An aspartate, followed by a threonine and a glycine, sits on a loop in the site we want to bind. Our target is a bacterial aspartyl protease, and that trio is the family's familiar catalytic signature.

Here is the target sequence: MGYNIFKMKENLQLKTRVKIANPTDISKYEEVDVIIDTGATFSVIKRERLKRLGISPIRKKKLKLANGDIIERDWGGACFIIEGKGEGVSDVIFAEENDTELLGLLSLEGMALSVDTKTGELKPIELFLL

And here is our starting binder, a nanobody: QVQLQESGGGLVQAGGSLRLSCAASGSNILLGRLTWYRQAPGKQREWVATMSGLSRINYASSVEGRFTLSRDNAKNTVYLQMNSLKPEDTAVYYCNLRILGEDYWGQGTQVTVSS

This is the structural model for those sequences.
Amino acid sequence: MGYNIFKMKENLQLKTRVKIANPTDISKYEEVDVIIDTGATFSVIKRERLKRLGISPIRKKKLKLANGDIIERDWGGACFIIEGKGEGVSDVIFAEENDTELLGLLSLEGMALSVDTKTGELKPIELFLL
Amino acid sequence: QVQLQESGGGLVQAGGSLRLSCAASGSNILLGRLTWYRQAPGKQREWVATMSGLSRINYASSVEGRFTLSRDNAKNTVYLQMNSLKPEDTAVYYCNLRILGEDYWGQGTQVTVSS
Repeated sequence: MGYNIFKMKENLQLKTRVKIANPTDISKYEEVDVIIDTGATFSVIKRERLKRLGISPIRKKKLKLANGDIIERDWGGACFIIEGKGEGVSDVIFAEENDTELLGLLSLEGMALSVDTKTGELKPIELFLL
Repeated sequence: QVQLQESGGGLVQAGGSLRLSCAASGSNILLGRLTWYRQAPGKQREWVATMSGLSRINYASSVEGRFTLSRDNAKNTVYLQMNSLKPEDTAVYYCNLRILGEDYWGQGTQVTVSS
């Protein structure tokens, strides 16, 4: 099963299969089909999934919604892996009950990936140390 | 270059309906987060509804049940169906597309609801 952002039908959400792991033990992971949302800064993952992986919140973080409201959510770090494409450690927001899981911009960039905004294809980007 | 064009505004009697369109070029709307806002004269811009890569569409409480978002992916267009319109819905309606961390705005379309 390969990832396919752009070939999904009109009524389907654009999703990719991602492995989520605790950065301290990437041999233990959960695979999830997540929505790719390049309009979101942070990835949002269900609290129970992160808890099963041994990922604990570092602190609460204030987030601004599209309606201008400020909310607080637990925040931490997770390893994100897309097989054959990339991997990286990045910020994760612990989802509340009504939040939907998504893969945000920082996680894509942490995996050295971007999205072609016309085709939806995940493509590699160069990372520069200096 | 991403560009957005709103259309479908106009004058309508209270209780009536209008359908607004937001057509995008230079980018596929499925890859971002599309939001409708509205702004009445002398007031701050108000969030109306958001369609994102999530499965759920979210509406402001003031329009829920009366307004419906939909999209036509082949036309790269999002629609805002506005039913049971009230005078307080009078505003300029703007669409916004947030994609790869950047915000793009249309020019707006005027909706006027007479009593």

None of the binders you will meet has been made or tested, so their structures and binding effects are all predictions. Numbering runs sequentially along each chain, with no antibody scheme.

At the outset, the aspartate, target D37, forms a salt bridge with binder R33 in CDR1, the first binding loop. Binder L31 nestles against target L14, V115, T117 and G120. CDR2 rests on target I35 and L102, CDR3 hydrogen-bonds to target T38 and G39, and the framework meets target A66 and N67. Each round makes replacements in the best binder so far, which I'll call the parent.

We begin in CDR1 with N28F, which is predicted, relative to the parent, to be detrimental to binding. The asparagine shares a backbone hydrogen bond with target T117, and with phenylalanine the binder cannot be placed reliably. Perhaps the ring is too bulky for that close approach. We keep the asparagine.

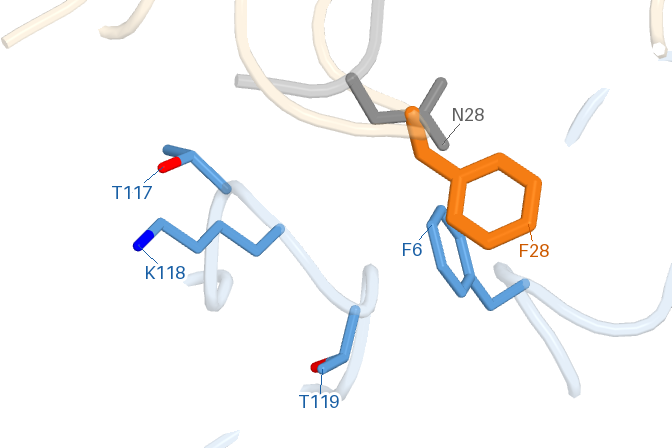
N28F is overlaid on the parent's pose near target F6, T117, K118 and T119, with the old side chain gray, the new one orange and target residues blue. These views use one predicted model apiece and draw its polar contacts as dashes; a bond that most other predictions lack is treated as absent in the text.

Round two is S52G, in CDR2, and here's the deal: this variant is predicted to bind better. The serine only grazes target D37, and the glycine makes no lasting contact. But the binder shifts. Its L54 gains packing against target V44 and D99 and a backbone hydrogen bond with target T100, while its I99 comes off target T117. Removing the side chain may let the loop settle differently. This becomes the parent.

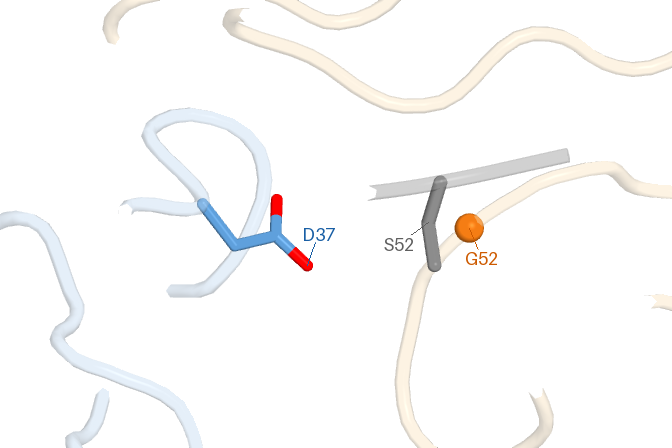
S52G is shown beside target D37.

With I99L, in CDR3, the binder's predicted hold on the target is essentially unchanged. The isoleucine brushes target T38 and T117, and leucine, branched one carbon farther out, restores packing against T117. That contact alone seems to be worth little, and the parent stays.

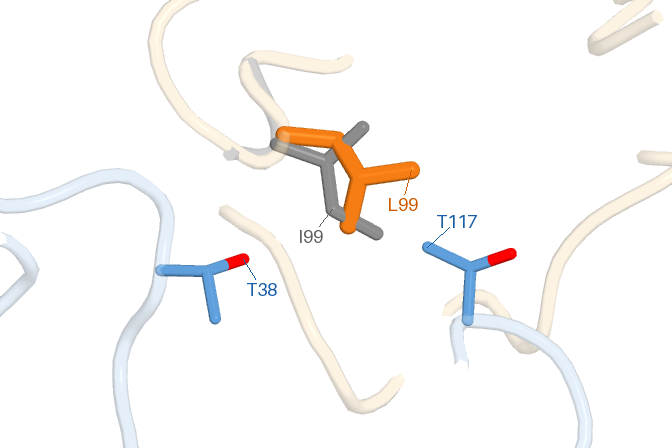
I99L is shown with target T38 and T117.

In round four, R33Q in CDR1 is expected to be highly beneficial for binding. The arginine has its salt bridge to target D37 and lies against target G39 and A40. Glutamine trades the bridge for a hydrogen bond, still touching D37 and G39, and binder N28 gains a hydrogen bond to the backbone of target K118. Why might losing a salt bridge help? Burying a charge means stripping away water, and a shorter, neutral amide may satisfy the aspartate at less cost. We carry Q33 forward.

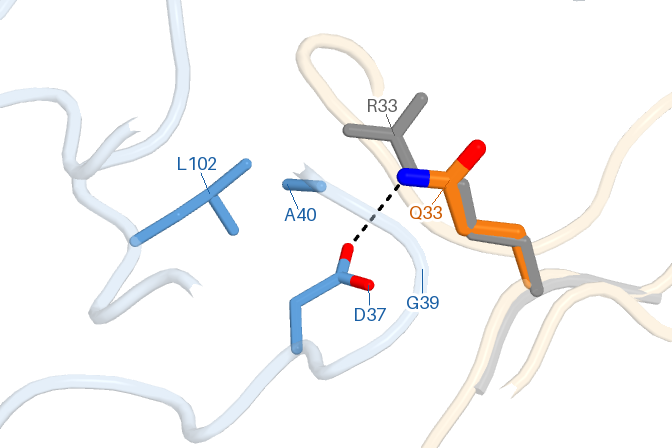
R33Q is shown among target D37, G39, A40 and L102.

Next come N28Y, L31G and Q33H in CDR1, with L54Y in CDR2. The story here is that predicted binding is far worse, and no trustworthy pose emerges. In the parent, these positions hold target T117 and K118, the L14 patch, D37, and the surface around V44, respectively. Glycine removes a hydrophobic anchor while three rings demand room, but we can't apportion the blame. We drop the set.

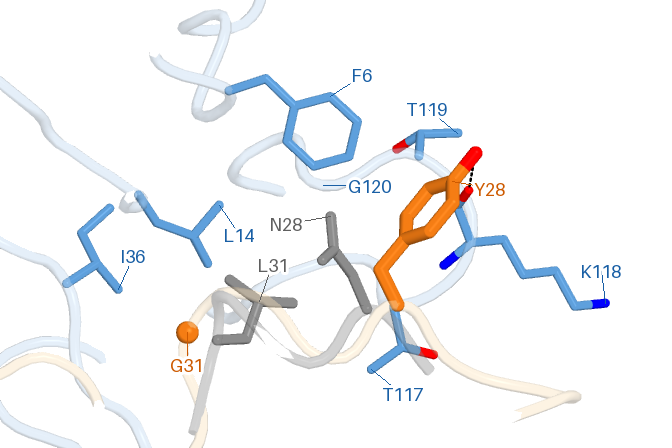
L31G and N28Y are shown with target residues including F6, L14, T117 and K118.

With G32T in CDR1, G53H and R56Q in CDR2, and I99T in CDR3, the modelled hold loosens sharply. Yet new hydrogen bonds appear: binder T32 reaches the backbone of target G39, and binder T99 reaches target T38. Binder H53 bonds to target D37, as the glycine's backbone did, and position 56 stays peripheral. Meanwhile, binder Q33 loses D37, and binder L30 loses target L14. The newcomers may be displacing more valuable contacts, and none is kept.

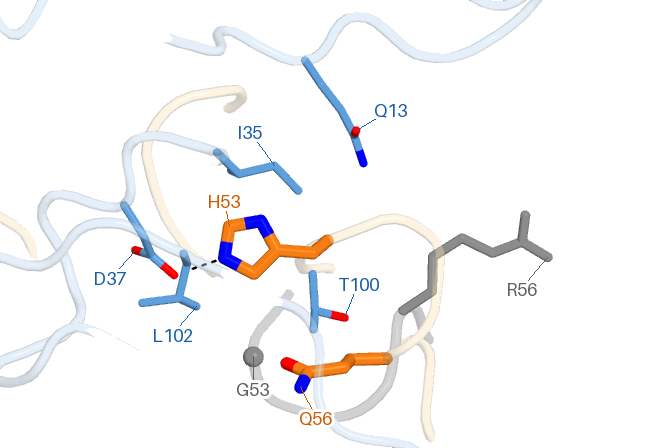
G53H and R56Q are shown near target Q13, I35, D37 and T100, with the parent laid onto the new pose.

Round seven, G53D alone, is predicted to be strongly detrimental relative to the parent. The glycine's backbone hydrogen bond to target D37 disappears, and the new aspartate merely skims target L65 and A66. Binder N28 also loses its bond to target K118, and binder L54 its packing on target D99. Plausibly, both bulk and negative charge are unwelcome so near D37. Glycine stays.

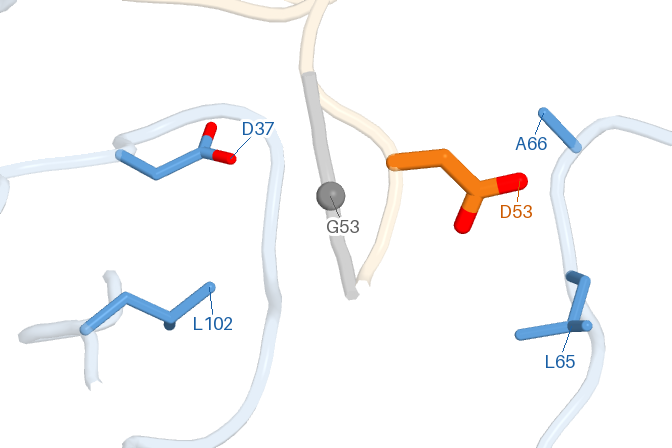
G53D is shown with target D37, L65, A66 and L102.

So here's the deal with L54M, next door in CDR2: it is computed to bind about the same. Methionine reproduces leucine's packing against target V44 and D99 and its backbone-mediated bonds to target T100, although binder N28 loses its bond to target K118. One medium-sized hydrophobic side chain apparently stands in for the other. The parent is unchanged.

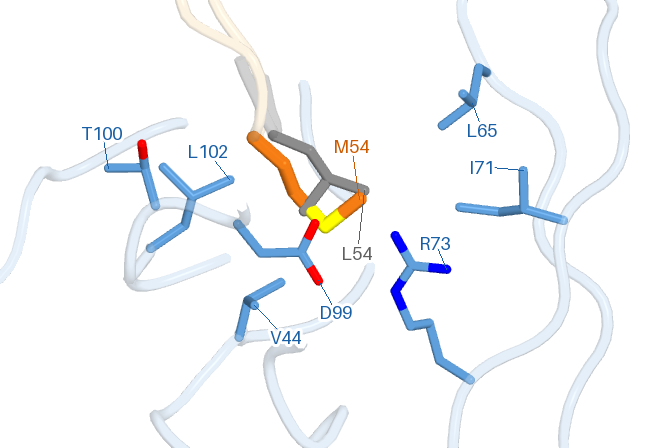
L54M is shown with target residues including V44, D99, T100 and L102.

With S27A, in CDR1, the expected grip stays much as it is. Serine and alanine both just graze target T117, so the hydroxyl seems dispensable. The bond from binder N28 to target K118 drops out again, suggesting that it matters little. We stay with serine.

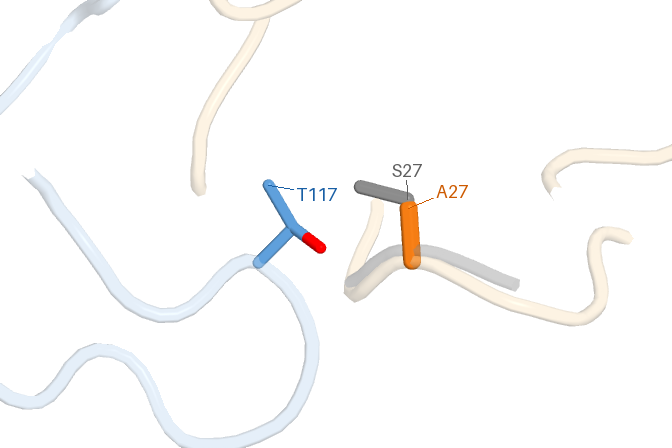
S27A is shown beside target T117.

Round ten combines G26D in CDR1, L54M and I57L in CDR2, and G101L in CDR3. Together they are predicted to be beneficial for binding. Where glycine hardly reached the target, binder D26 forms a salt bridge with target K118. Binder L101 keeps the backbone bond to target T38 and adds packing against target G39, A40, T41 and L105. Binder M54 repeats leucine's contacts, position 57 remains out of steady contact, and binder N73 leaves target L12. The new charge pair and added packing are the natural suspects, though neither is isolated. All four replacements enter the parent.

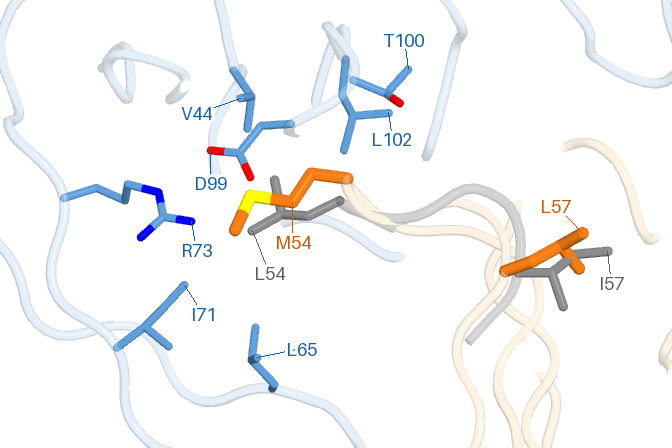
L54M and I57L are shown with target residues including V44, R73, D99 and T100.

Now Q33R puts the original arginine back into CDR1, and the upshot is weaker predicted binding. Glutamine's hydrogen bonds to target D37 and G39 give way to a salt bridge with D37. At the same time, binder G53 loses its backbone bond to that aspartate, and binder R56 loses the salt bridge it makes there in this parent. Arginine at 33 seems to compete with its own neighbours, which agrees with the preference in round four. We keep glutamine.

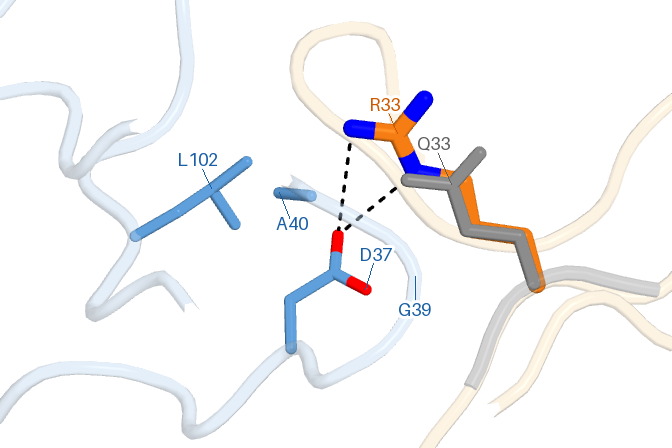
Q33R is shown among target D37, G39, A40 and L102.

With G52D, in CDR2, the computed hold loosens a great deal. The glycine lies just within reach of target D37, so the replacement puts two carboxylates close together. Binder Q33 loses its packing on D37, and binder M54 comes away from target V44 and D99. Repulsion is a likely cause, and since serine also trails glycine here, size may contribute. The parent stands.

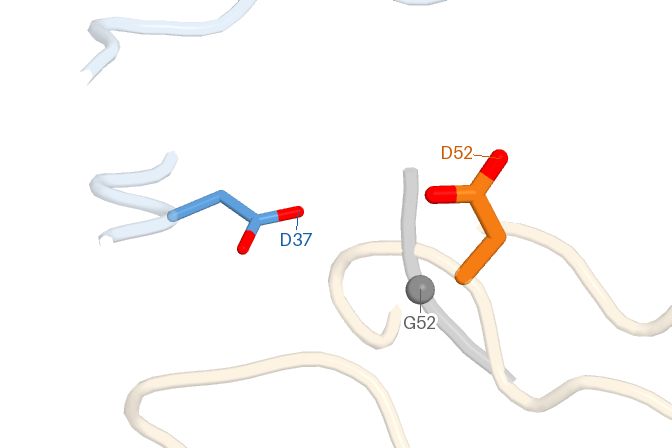
G52D is shown beside target D37.

Round thirteen, L30G in CDR1, is expected to be roughly neutral for binding. Leucine's packing on target L14 dwindles to a light touch. Elsewhere, some contacts are traded: binder M54 picks up target R73, binder R56 leaves target I35 and gains N98, and binder Q33 packs less on target G39. These changes may offset one another. We retain the leucine.

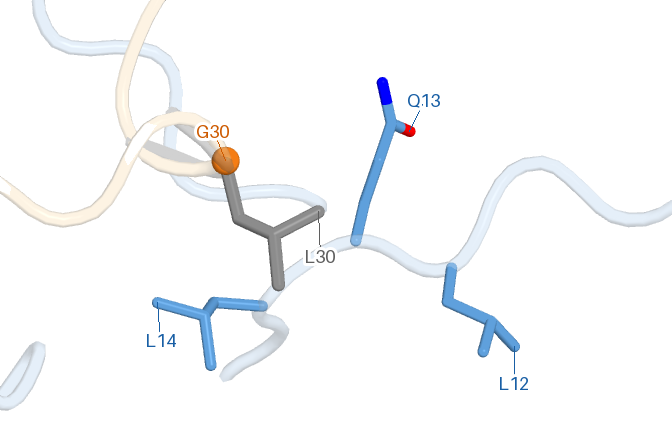
L30G is shown near target L12, Q13 and L14.

And the deal with its neighbour, L31F? That variant is predicted to bind worse. Phenylalanine keeps the backbone's bonds to target T38 and still meets target L14, V115 and G120, but it loses T117. Binder N28 slips off target K118, and binder R56 gives up target I35 and the D37 salt bridge while gaining N98. A rigid ring may fit this patch less well than leucine, unsettling other contacts. Leucine stays.

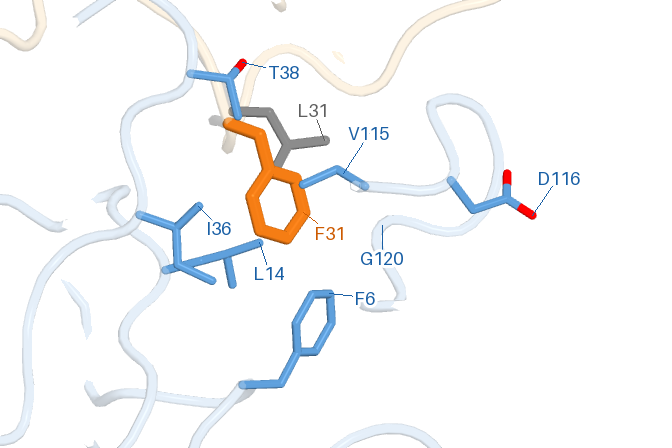
L31F is shown with target residues including L14, T38, V115 and G120.

With G32R in CDR1, R56L in CDR2, and I99S and L101S in CDR3, the predicted hold becomes far looser, and the binder finds no dependable placement. Leucine cannot supply binder R56's salt bridge to target D37 or its hydrogen bond to target Q13. The serines shorten side chains that lay on target T117 and around L105, and a long arginine replaces a glycine beside the D37 loop. Any of these could hurt, and we take none.

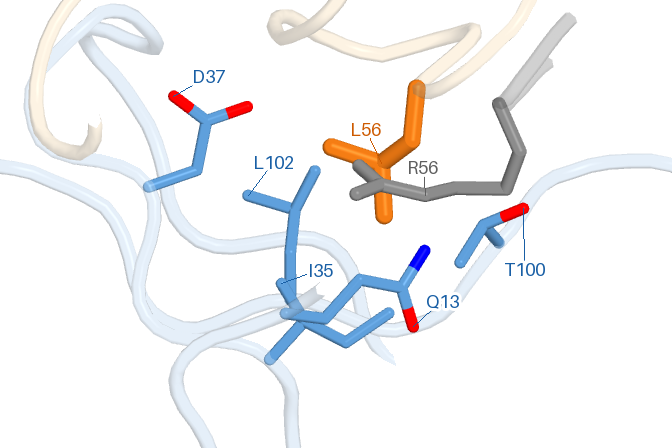
R56L is shown with target Q13, I35, D37, T100 and L102.

Round sixteen tries S27A on the current parent, and it is predicted to be neutral here too. This CDR1 serine skims target T117 and K118, alanine skims only T117, and other contacts hold steady. The position looks peripheral, and the parent remains.

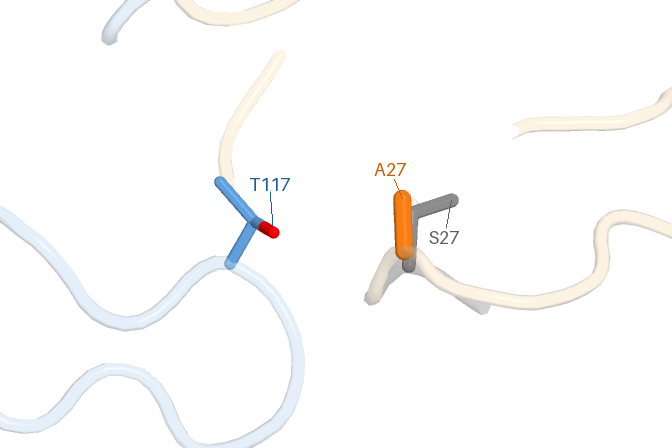
S27A is shown next to target T117.

Then we have T50F, M54N and R56G in CDR2, with L100H in CDR3. Here's how that goes: modelled binding is far worse. Binder F50 gains packing on target A66, and binder H100 keeps leucine's contacts while adding a bond to the backbone of target V115. But binder N54 abandons target V44 and D99, and G56 retains none of the arginine's contacts. The losses in CDR2 probably outweigh the gains, and we set the variant aside.

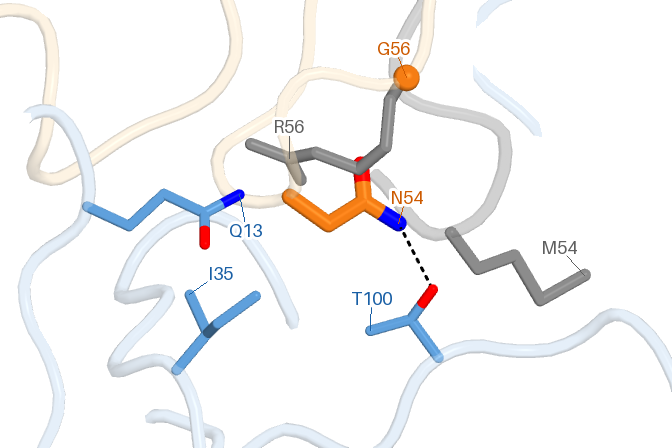
M54N and R56G are shown near target Q13, I35 and T100, with the parent laid onto the new pose.

With L30S in CDR1, M54Q and R56I in CDR2, and R98H in CDR3, the expected hold weakens greatly. The pose shifts. Binder S30 scarcely reaches target L14, binder Q54 loses methionine's packing and backbone bonds, and binder I56 rests on target L65 with no link to D37. Binder H98 still touches target G39 but lacks arginine's hydrogen bond. With so much lost together, no single replacement can be blamed, and we keep the parent.

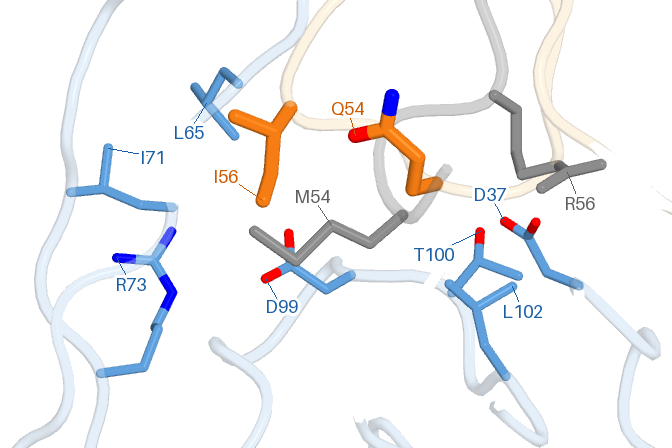
M54Q and R56I are shown with target residues including D37, L65, T100 and L102.

The best design overall is therefore the one from round ten, carrying G26D, R33Q, S52G, L54M, I57L and G101L. It is predicted to bind far better than our starting nanobody, with a confidently modelled interface.

Here is its sequence: QVQLQESGGGLVQAGGSLRLSCAASDSNILLGQLTWYRQAPGKQREWVATMGGMSRLNYASSVEGRFTLSRDNAKNTVYLQMNSLKPEDTAVYYCNLRILLEDYWGQGTQVTVSS

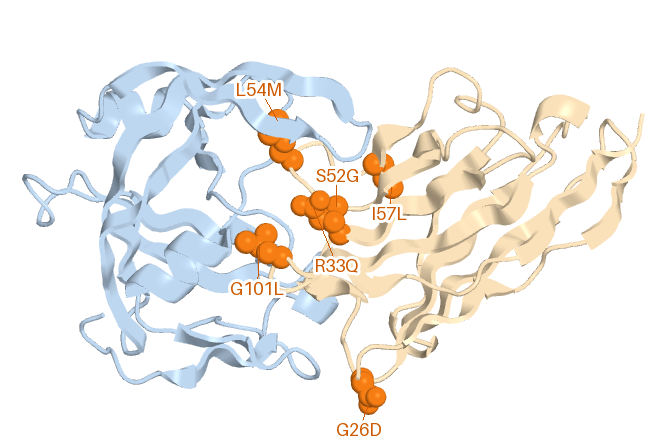
The whole final complex is shown with the target pale blue, the binder pale orange and the side chains that differ from the start as orange spheres.

So what does this target want? Around its D37, the predictions favor a neutral glutamine at binder position 33 and glycines at 52 and 53. Binder R56 supplies the positive charge, though it is only ever replaced in company, so its own worth is uncertain. The binder's backbone at 31, 100 and 101 holds target T38, and binder R98 bonds to target G39.

Farther out, the predictions favor leucine at binder 31 against the target's L14 patch, leucine or methionine at 54 against target V44, and asparagine at 28 beside target T117. Aspartate at 26, facing target K118, and leucine at 101, reaching target L105, are supported as part of a group. Binder positions 27, 30 and 99 tolerate the single replacements tried.

The predictions argue against acids at binder 52 or 53, arginine at 33, and aromatic rings at 28 or 31, and more tentatively against polar side chains at 54. Above all, they suggest caution with any new contact that costs the binder its existing bonds to the target's D37.